# Fitting a nanobody around a leucine on V-type ATPase subunit E

A leucine sat in the middle of this site on subunit E of a bacterial V-type proton ATPase. Other leucines and a proline joined it in a hydrophobic patch, bordered by aspartates, a threonine and a lysine.

Target sequence: MPQGDAGDFSQAVLEEAKQQAEEIVTLARREAERILDGAREELNEAYRAEQQHAATQKAKTRYRQIVAAAELEAQKQRLLTQERLITKVLDQVQDRLLQVRETPQYPDLLLSLIREGVENVEGDQFEIIVDQADRDLITEALLTKLSTDTGATLTLSDNSQSGITGVIIQRADGRVRYDNSLQGILHRQKDRIRLLIAQELFEESEEH

Starting nanobody: EVQLVESGGGLVQAGGSLRLSCVASGIDIRDSWLAWYRQPPGNERDWVATIVNDHTWYADSVKGRFTVSRDNAKNTLYLQMNSLEPEDTATYYCWDYEEKIWGQGTLVTVSS

Numbering runs sequentially along each chain, rather than following an antibody scheme. That central leucine was the target's Leu137, touched by the binder's Trp33 in CDR1 and Val52, His55 and Trp57 in CDR2.

Every structure and binding outcome here was predicted by computer, and none was measured. Each candidate was compared with the template, the best design up to that point. Substituted residues always belong to the binder, and their contact partners to the target.

## Asp31 to Ala, Tyr97 to Phe

Asp31 in CDR1 lay against Thr139 and Ala141, its backbone hydrogen-bonded to Thr139. Tyr97 in CDR3 rested on Asp108 and Leu111. Against the template, predicted binding was far weaker. No reliable pose emerged, so the cost of removing the carboxylate could not be separated from that of removing the hydroxyl.

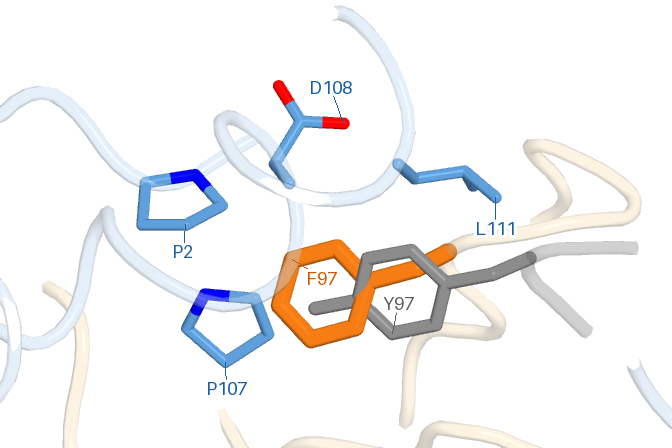
Tyr97 to Phe near Asp108 and Leu111, with the old side chain gray, the new one orange and target residues blue. Here and below, any dashes link polar atoms that lie close in one sampled model; the text counts only contacts that most of the models share.

## Asp31 to Asn, Trp57 to Phe

This candidate neutralized Asp31, beside Thr139, and shrank Trp57, which covered Pro107 and Leu137. Were the binder to take on both, the expected result would be a large loss of binding. Its placement became uncertain. Phenylalanine may have covered too little of the patch, though Asn31 could share the blame.

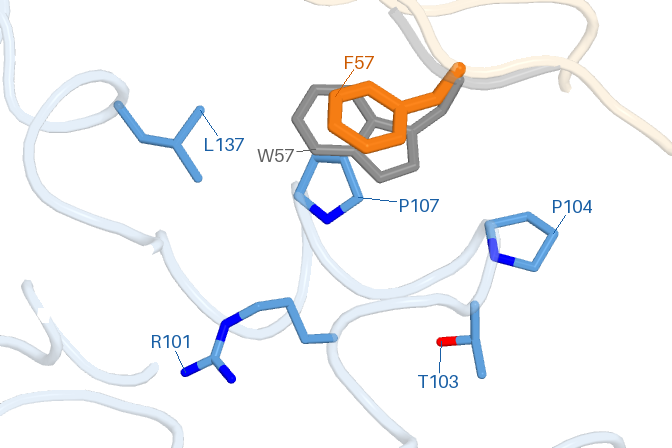
Trp57 to Phe, overlaid on the template's pose, near Pro104, Pro107 and Leu137.

## Trp33 to Asn, Tyr97 to Lys

Trp33 spanned Pro107, Leu110, Leu111, Leu137 and Leu142, and hydrogen-bonded to the Leu137 backbone. Tyr97 lay on Asp108 and Leu111. The predicted binding outlook was strongly negative, with no settled pose. Trading aromatic rings for an amide and a charge probably left the leucines poorly covered.

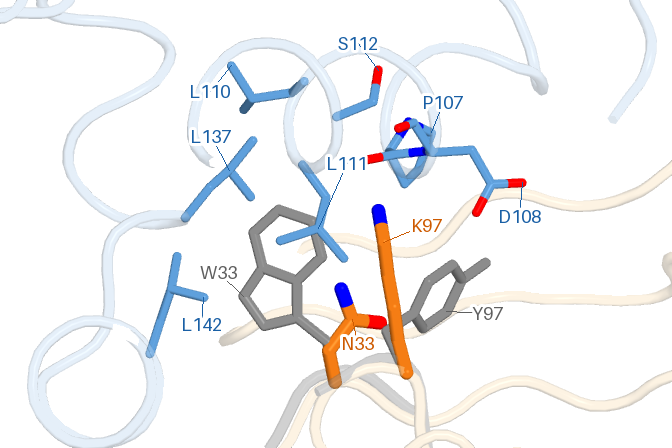
Trp33 to Asn and Tyr97 to Lys, overlaid on the template's pose, near Asp108, Leu111 and Leu137.

## Asp31 to Ser, Asn53 to Trp, Trp57 to Phe

Asp31 touched Thr139, Asn53 in CDR2 hydrogen-bonded to the Asp136 backbone, and Trp57 covered Pro107 and Leu137. Think of this trio as a major downgrade to predicted binding. The nanobody could not be placed reliably. Phe57 had appeared in another poor candidate, but again it had company, so the cause stayed open.

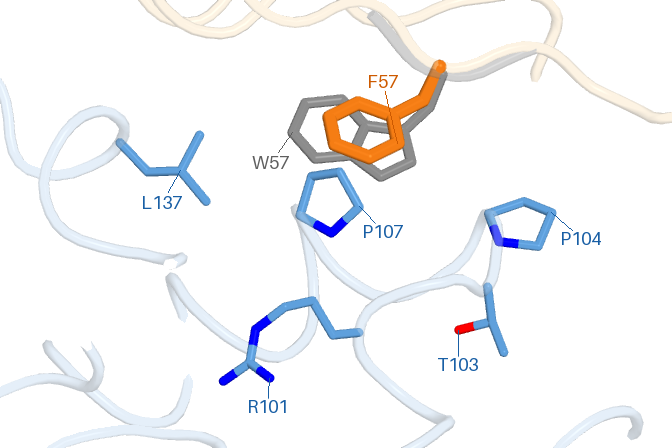
Trp57 to Phe, overlaid on the template's pose, beside Thr103, Pro107 and Leu137.

## Trp33 to Tyr

Only Trp33 changed, the ring spanning Pro107 and the leucines. This substitution sharply decreased the binder's predicted affinity and left no dependable pose. Tyrosine is also aromatic and can donate a hydrogen bond, but its smaller ring may have been too little to anchor this particular template.

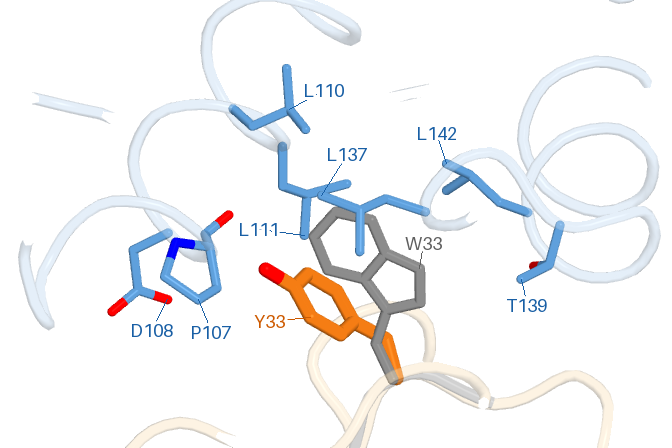
Trp33 to Tyr, overlaid on the template's pose, among Pro107, Leu111, Leu137 and Leu142.

## Asn53 to Arg

Asn53's contact was its hydrogen bond to the Asp136 backbone. With arginine there, predicted binding was far stronger than the template's, and this candidate became the new template.

Arg53 kept the bond and also lay against Asp136 and Thr139. Its reach, and a positive charge near an acidic edge, probably helped, although no salt bridge appeared. Elsewhere, Tyr97 gained a hydrogen bond to Asp108, Asp31 left Ala141, and the binder's Lys100 came close to the like-charged Arg115.

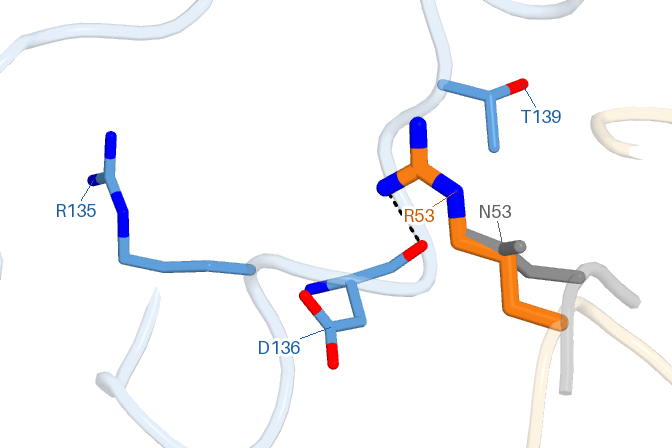
Asn53 to Arg beside Asp136 and Thr139.

## Trp33 to Tyr, Glu98 to Leu

Trp33 now touched Pro107, Leu111, Leu137 and Leu142, while Glu98 in CDR3 lay against Leu142 and Lys145. Making both substitutions brought an improvement in predicted binding, and both were carried forward.

Tyr33 kept tryptophan's contacts, including the bond to the Leu137 backbone. Leu98 retained glutamate's partners and added Leu111 and Ala141. Trp57 gained a bond to the Thr103 backbone, while Tyr97 lost its bond to Asp108. Tyr33 had fared badly alone, so context mattered: Leu98's hydrophobic bulk, Arg53's added contacts, or both may have compensated for the smaller ring.

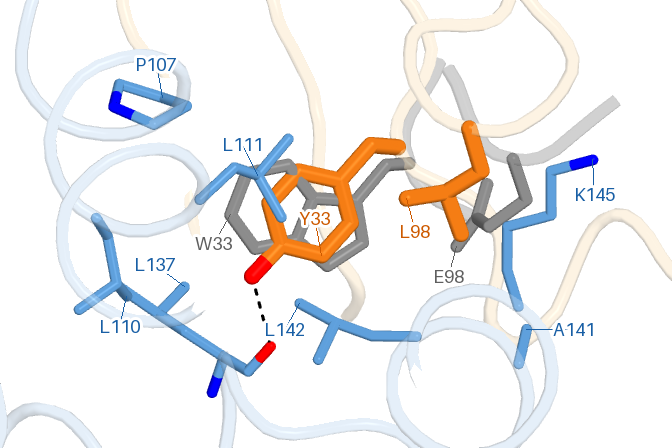
Trp33 to Tyr and Glu98 to Leu beside Leu111, Leu137, Ala141 and Leu142.

## Tyr33 to Phe, Val52 to Leu, Leu98 to Ile

Tyr33 bonded to the Leu137 backbone, Val52 touched that same leucine, and Leu98 lay among Leu111, Ala141, Leu142 and Lys145. The computed outlook for binding was strongly negative, and the pose was uncertain. Phenylalanine lacks tyrosine's hydrogen-bonding hydroxyl, but either reshaped aliphatic side chain could also have spoiled the fit.

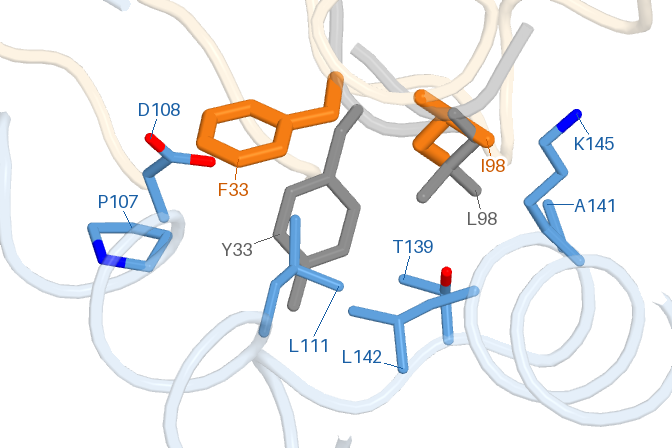
Tyr33 to Phe and Leu98 to Ile near Pro107, Leu111 and Leu142.

## Val52 to Pro, Arg53 to Tyr, Leu98 to Ile

Val52 touched Leu137, Arg53 lay along Asp136 and Thr139, and Leu98 met the Leu111 and Leu142 side of the patch. Count this set as a steep downgrade to modelled binding. No trustworthy pose remained to explain it. Proline might have distorted CDR2, and tyrosine removed a charge from beside the acidic edge.

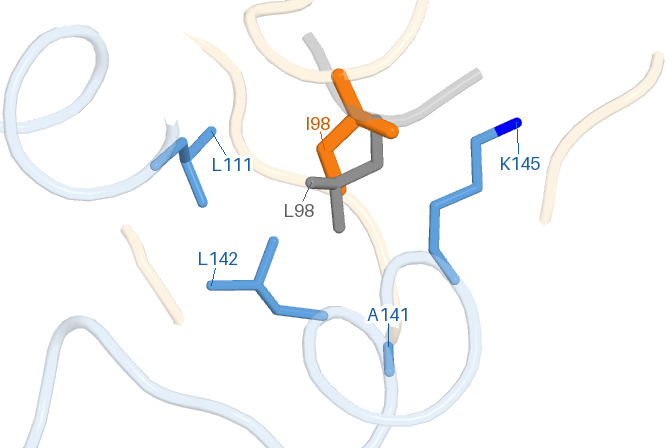
Leu98 to Ile near Leu111, Ala141, Leu142 and Lys145.

## Ser32 to Gln, His55 to Arg, Tyr97 to Ile

Ser32 in CDR1 only grazed Ala141, His55 rested on Asp136 and Leu137, and Tyr97 touched Pro2 and Asp108. Together, these substitutions increased the binder's predicted affinity, and all entered the template.

Arg55 kept histidine's contacts, formed salt bridges with Asp134 and Asp136, and hydrogen-bonded to the Ala133 backbone, despite sitting near the positive Arg101. Gln32 settled against Ala141, Ile97 merely brushed Asp108 and Leu111, and the binder's Lys100 was no longer close to Arg115. Charge pairing was a plausible source of the gain, but no substitution was tested alone.

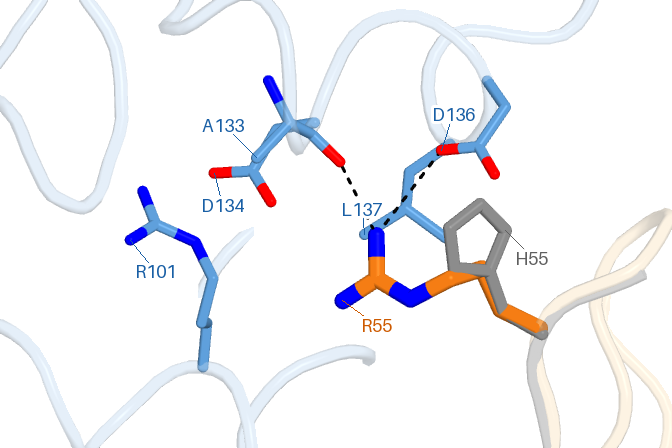
His55 to Arg among Arg101, Ala133, Asp134, Asp136 and Leu137.

## Gln32 to Met, Arg55 to Ser, Leu98 to Ile

Gln32 touched Ala141, Arg55 bridged the aspartates, and Leu98 contacted Leu111, Ala141 and Leu142. Next to the template, this candidate was predicted to bind far more weakly.

Met32 found no lasting partner, and Ser55 only skimmed Leu137, with the salt bridges gone. Ile98 traded Leu111 for Lys145, while Trp57 lost Pro104 and its bond to Thr103. The interface seemed to loosen in several places at once.

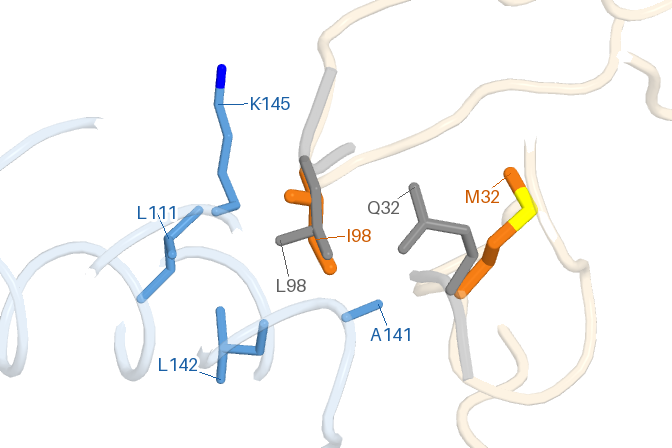
Leu98 to Ile and Gln32 to Met near Leu111, Ala141, Leu142 and Lys145.

## Gln32 to Val, Arg55 to Lys

Gln32 rested on Ala141, and Arg55 paired with Asp134 and Asp136. Were the binder to adopt valine and lysine there, a large loss of binding would be expected.

Val32 scarcely reached Ala141. Lys55 kept the Ala133 bond and the Leu137 contact but formed no salt bridge. Positive charge alone may not have sufficed, since arginine's broad guanidinium group can engage several acceptors at once, though Val32 may also have contributed.

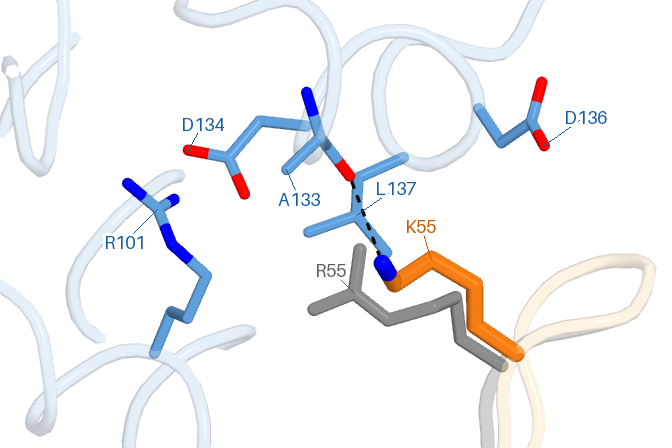
Arg55 to Lys near Ala133, Asp134, Asp136 and Leu137.

## Arg53 to Tyr, Trp57 to Lys

Arg53 by now touched only Thr139. Trp57 covered Pro104, Pro107 and Leu137 and bonded to the backbones of Arg101 and Thr103. The predicted binding outlook was very poor, with no convincing pose. A flexible, charged lysine was probably a bad replacement for a flat ring against prolines, although Tyr53's share was unknown.

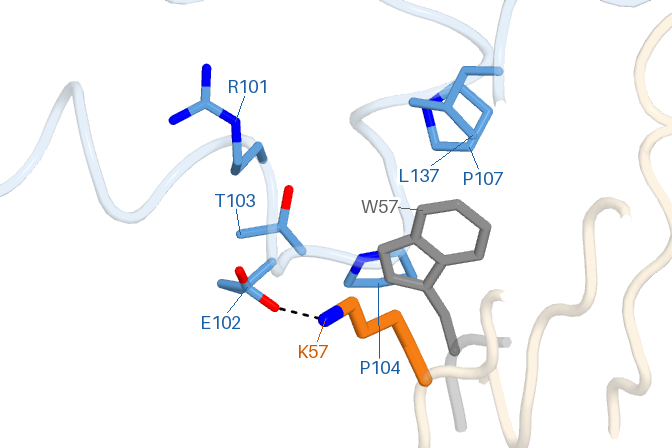
Trp57 to Lys near Arg101, Thr103, Pro104, Pro107 and Leu137.

## Leu98 to His

Leu98 contacted Leu111, Ala141 and Leu142. Think of histidine here as a large downgrade to predicted binding. His98 kept Ala141 and Leu142 but lost Leu111, which Glu98 and Ile98 had also missed. With nothing else changed, this suggested that the template relied on leucine's nonpolar reach across the patch.

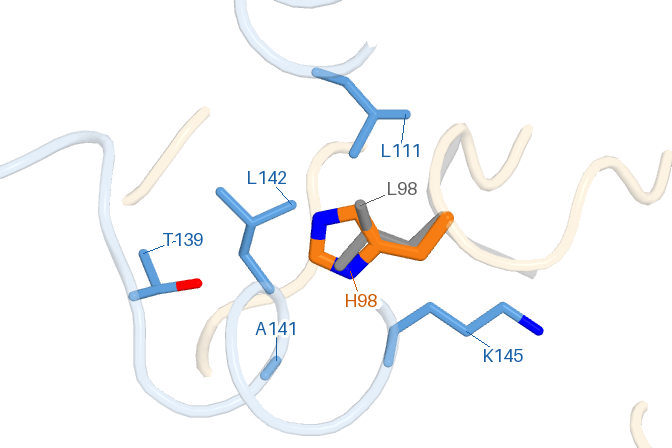
Leu98 to His near Leu111, Ala141 and Leu142.

## Tyr33 to Ala, Leu98 to Gln

Tyr33 touched Pro107, Leu111 and Leu142 and bonded to the Leu137 backbone, while Leu98 shared Leu111 and Leu142. The pair of substitutions greatly decreased computed affinity, and the pose became unreliable. Removing the ring while making its partner polar probably stripped much of the cover from those leucines.

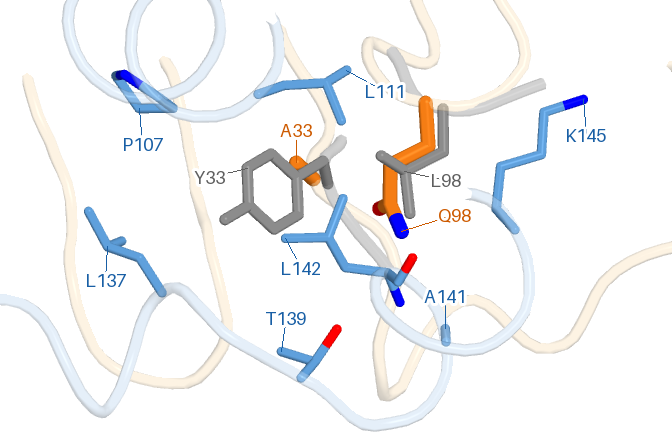
Tyr33 to Ala and Leu98 to Gln near Pro107, Leu111, Leu137 and Leu142.

## Asp31 to Gln, Tyr33 to Ser, Val52 to Leu

Asp31 held Thr139, Tyr33 filled the central patch, and Val52 touched Leu137. Compared with the template, predicted binding was far weaker.

Gln31 kept Thr139 and added bonds to the Glu140 and Ala141 backbones, and Leu52 still touched Leu137. Ser33, however, only grazed Pro107. Trp57 lost Leu137 and shifted a backbone bond from Arg101 to Glu102. New bonds at the rim apparently could not offset lost packing in the center.

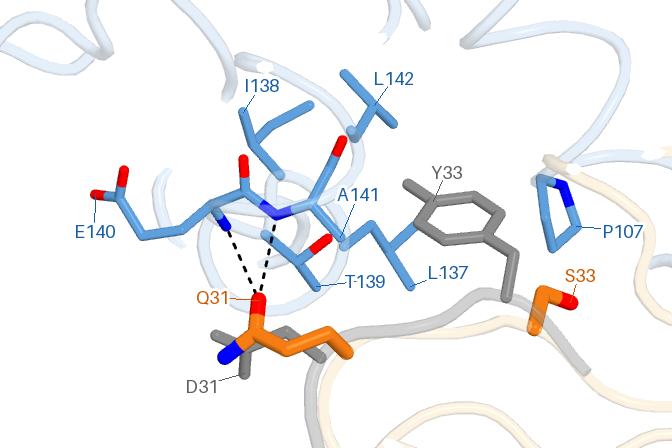
Asp31 to Gln and Tyr33 to Ser near Pro107, Leu137, Thr139, Glu140 and Ala141.

## What this target wants from a binder

The best design was the template completed by Gln32, Arg55 and Ile97, which also carried Tyr33, Arg53 and Leu98. It had a confidently modelled interface and was predicted to bind far better than the starting nanobody.

Final sequence: EVQLVESGGGLVQAGGSLRLSCVASGIDIRDQYLAWYRQPPGNERDWVATIVRDRTWYADSVKGRFTVSRDNAKNTLYLQMNSLEPEDTATYYCWDILEKIWGQGTLVTVSS

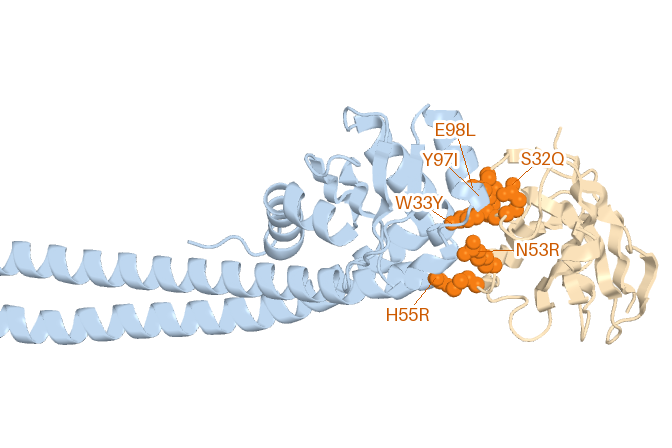
The final complex, with the target pale blue, the binder pale orange and side chains that differ from the start as orange spheres.

The predictions favored a well-covered hydrophobic center. Position 33 called for an aromatic side chain able to hydrogen-bond to the Leu137 backbone: tryptophan at first, or tyrosine alongside Arg53 and Leu98. Leucine at 98 reached Leu111 and Leu142, while Trp57 covered the prolines and Leu137, supported by Val52 and the framework's Trp47.

At the rim, they favored arginine at 53, beside Thr139, and at 55, facing Asp134 and Asp136. Asp31 on Thr139, Gln32 on Ala141 and Glu99's salt bridge to Lys145 completed the interface, and position 97 did not need a ring.

The predictions argued against histidine at 98 and against shrinking Trp33 without support elsewhere. Small residues at 33, isoleucine at 98, and replacements for Asp31, Val52, Trp57 or either arginine also appeared only in poor candidates, though always with other substitutions, so those warnings are less certain.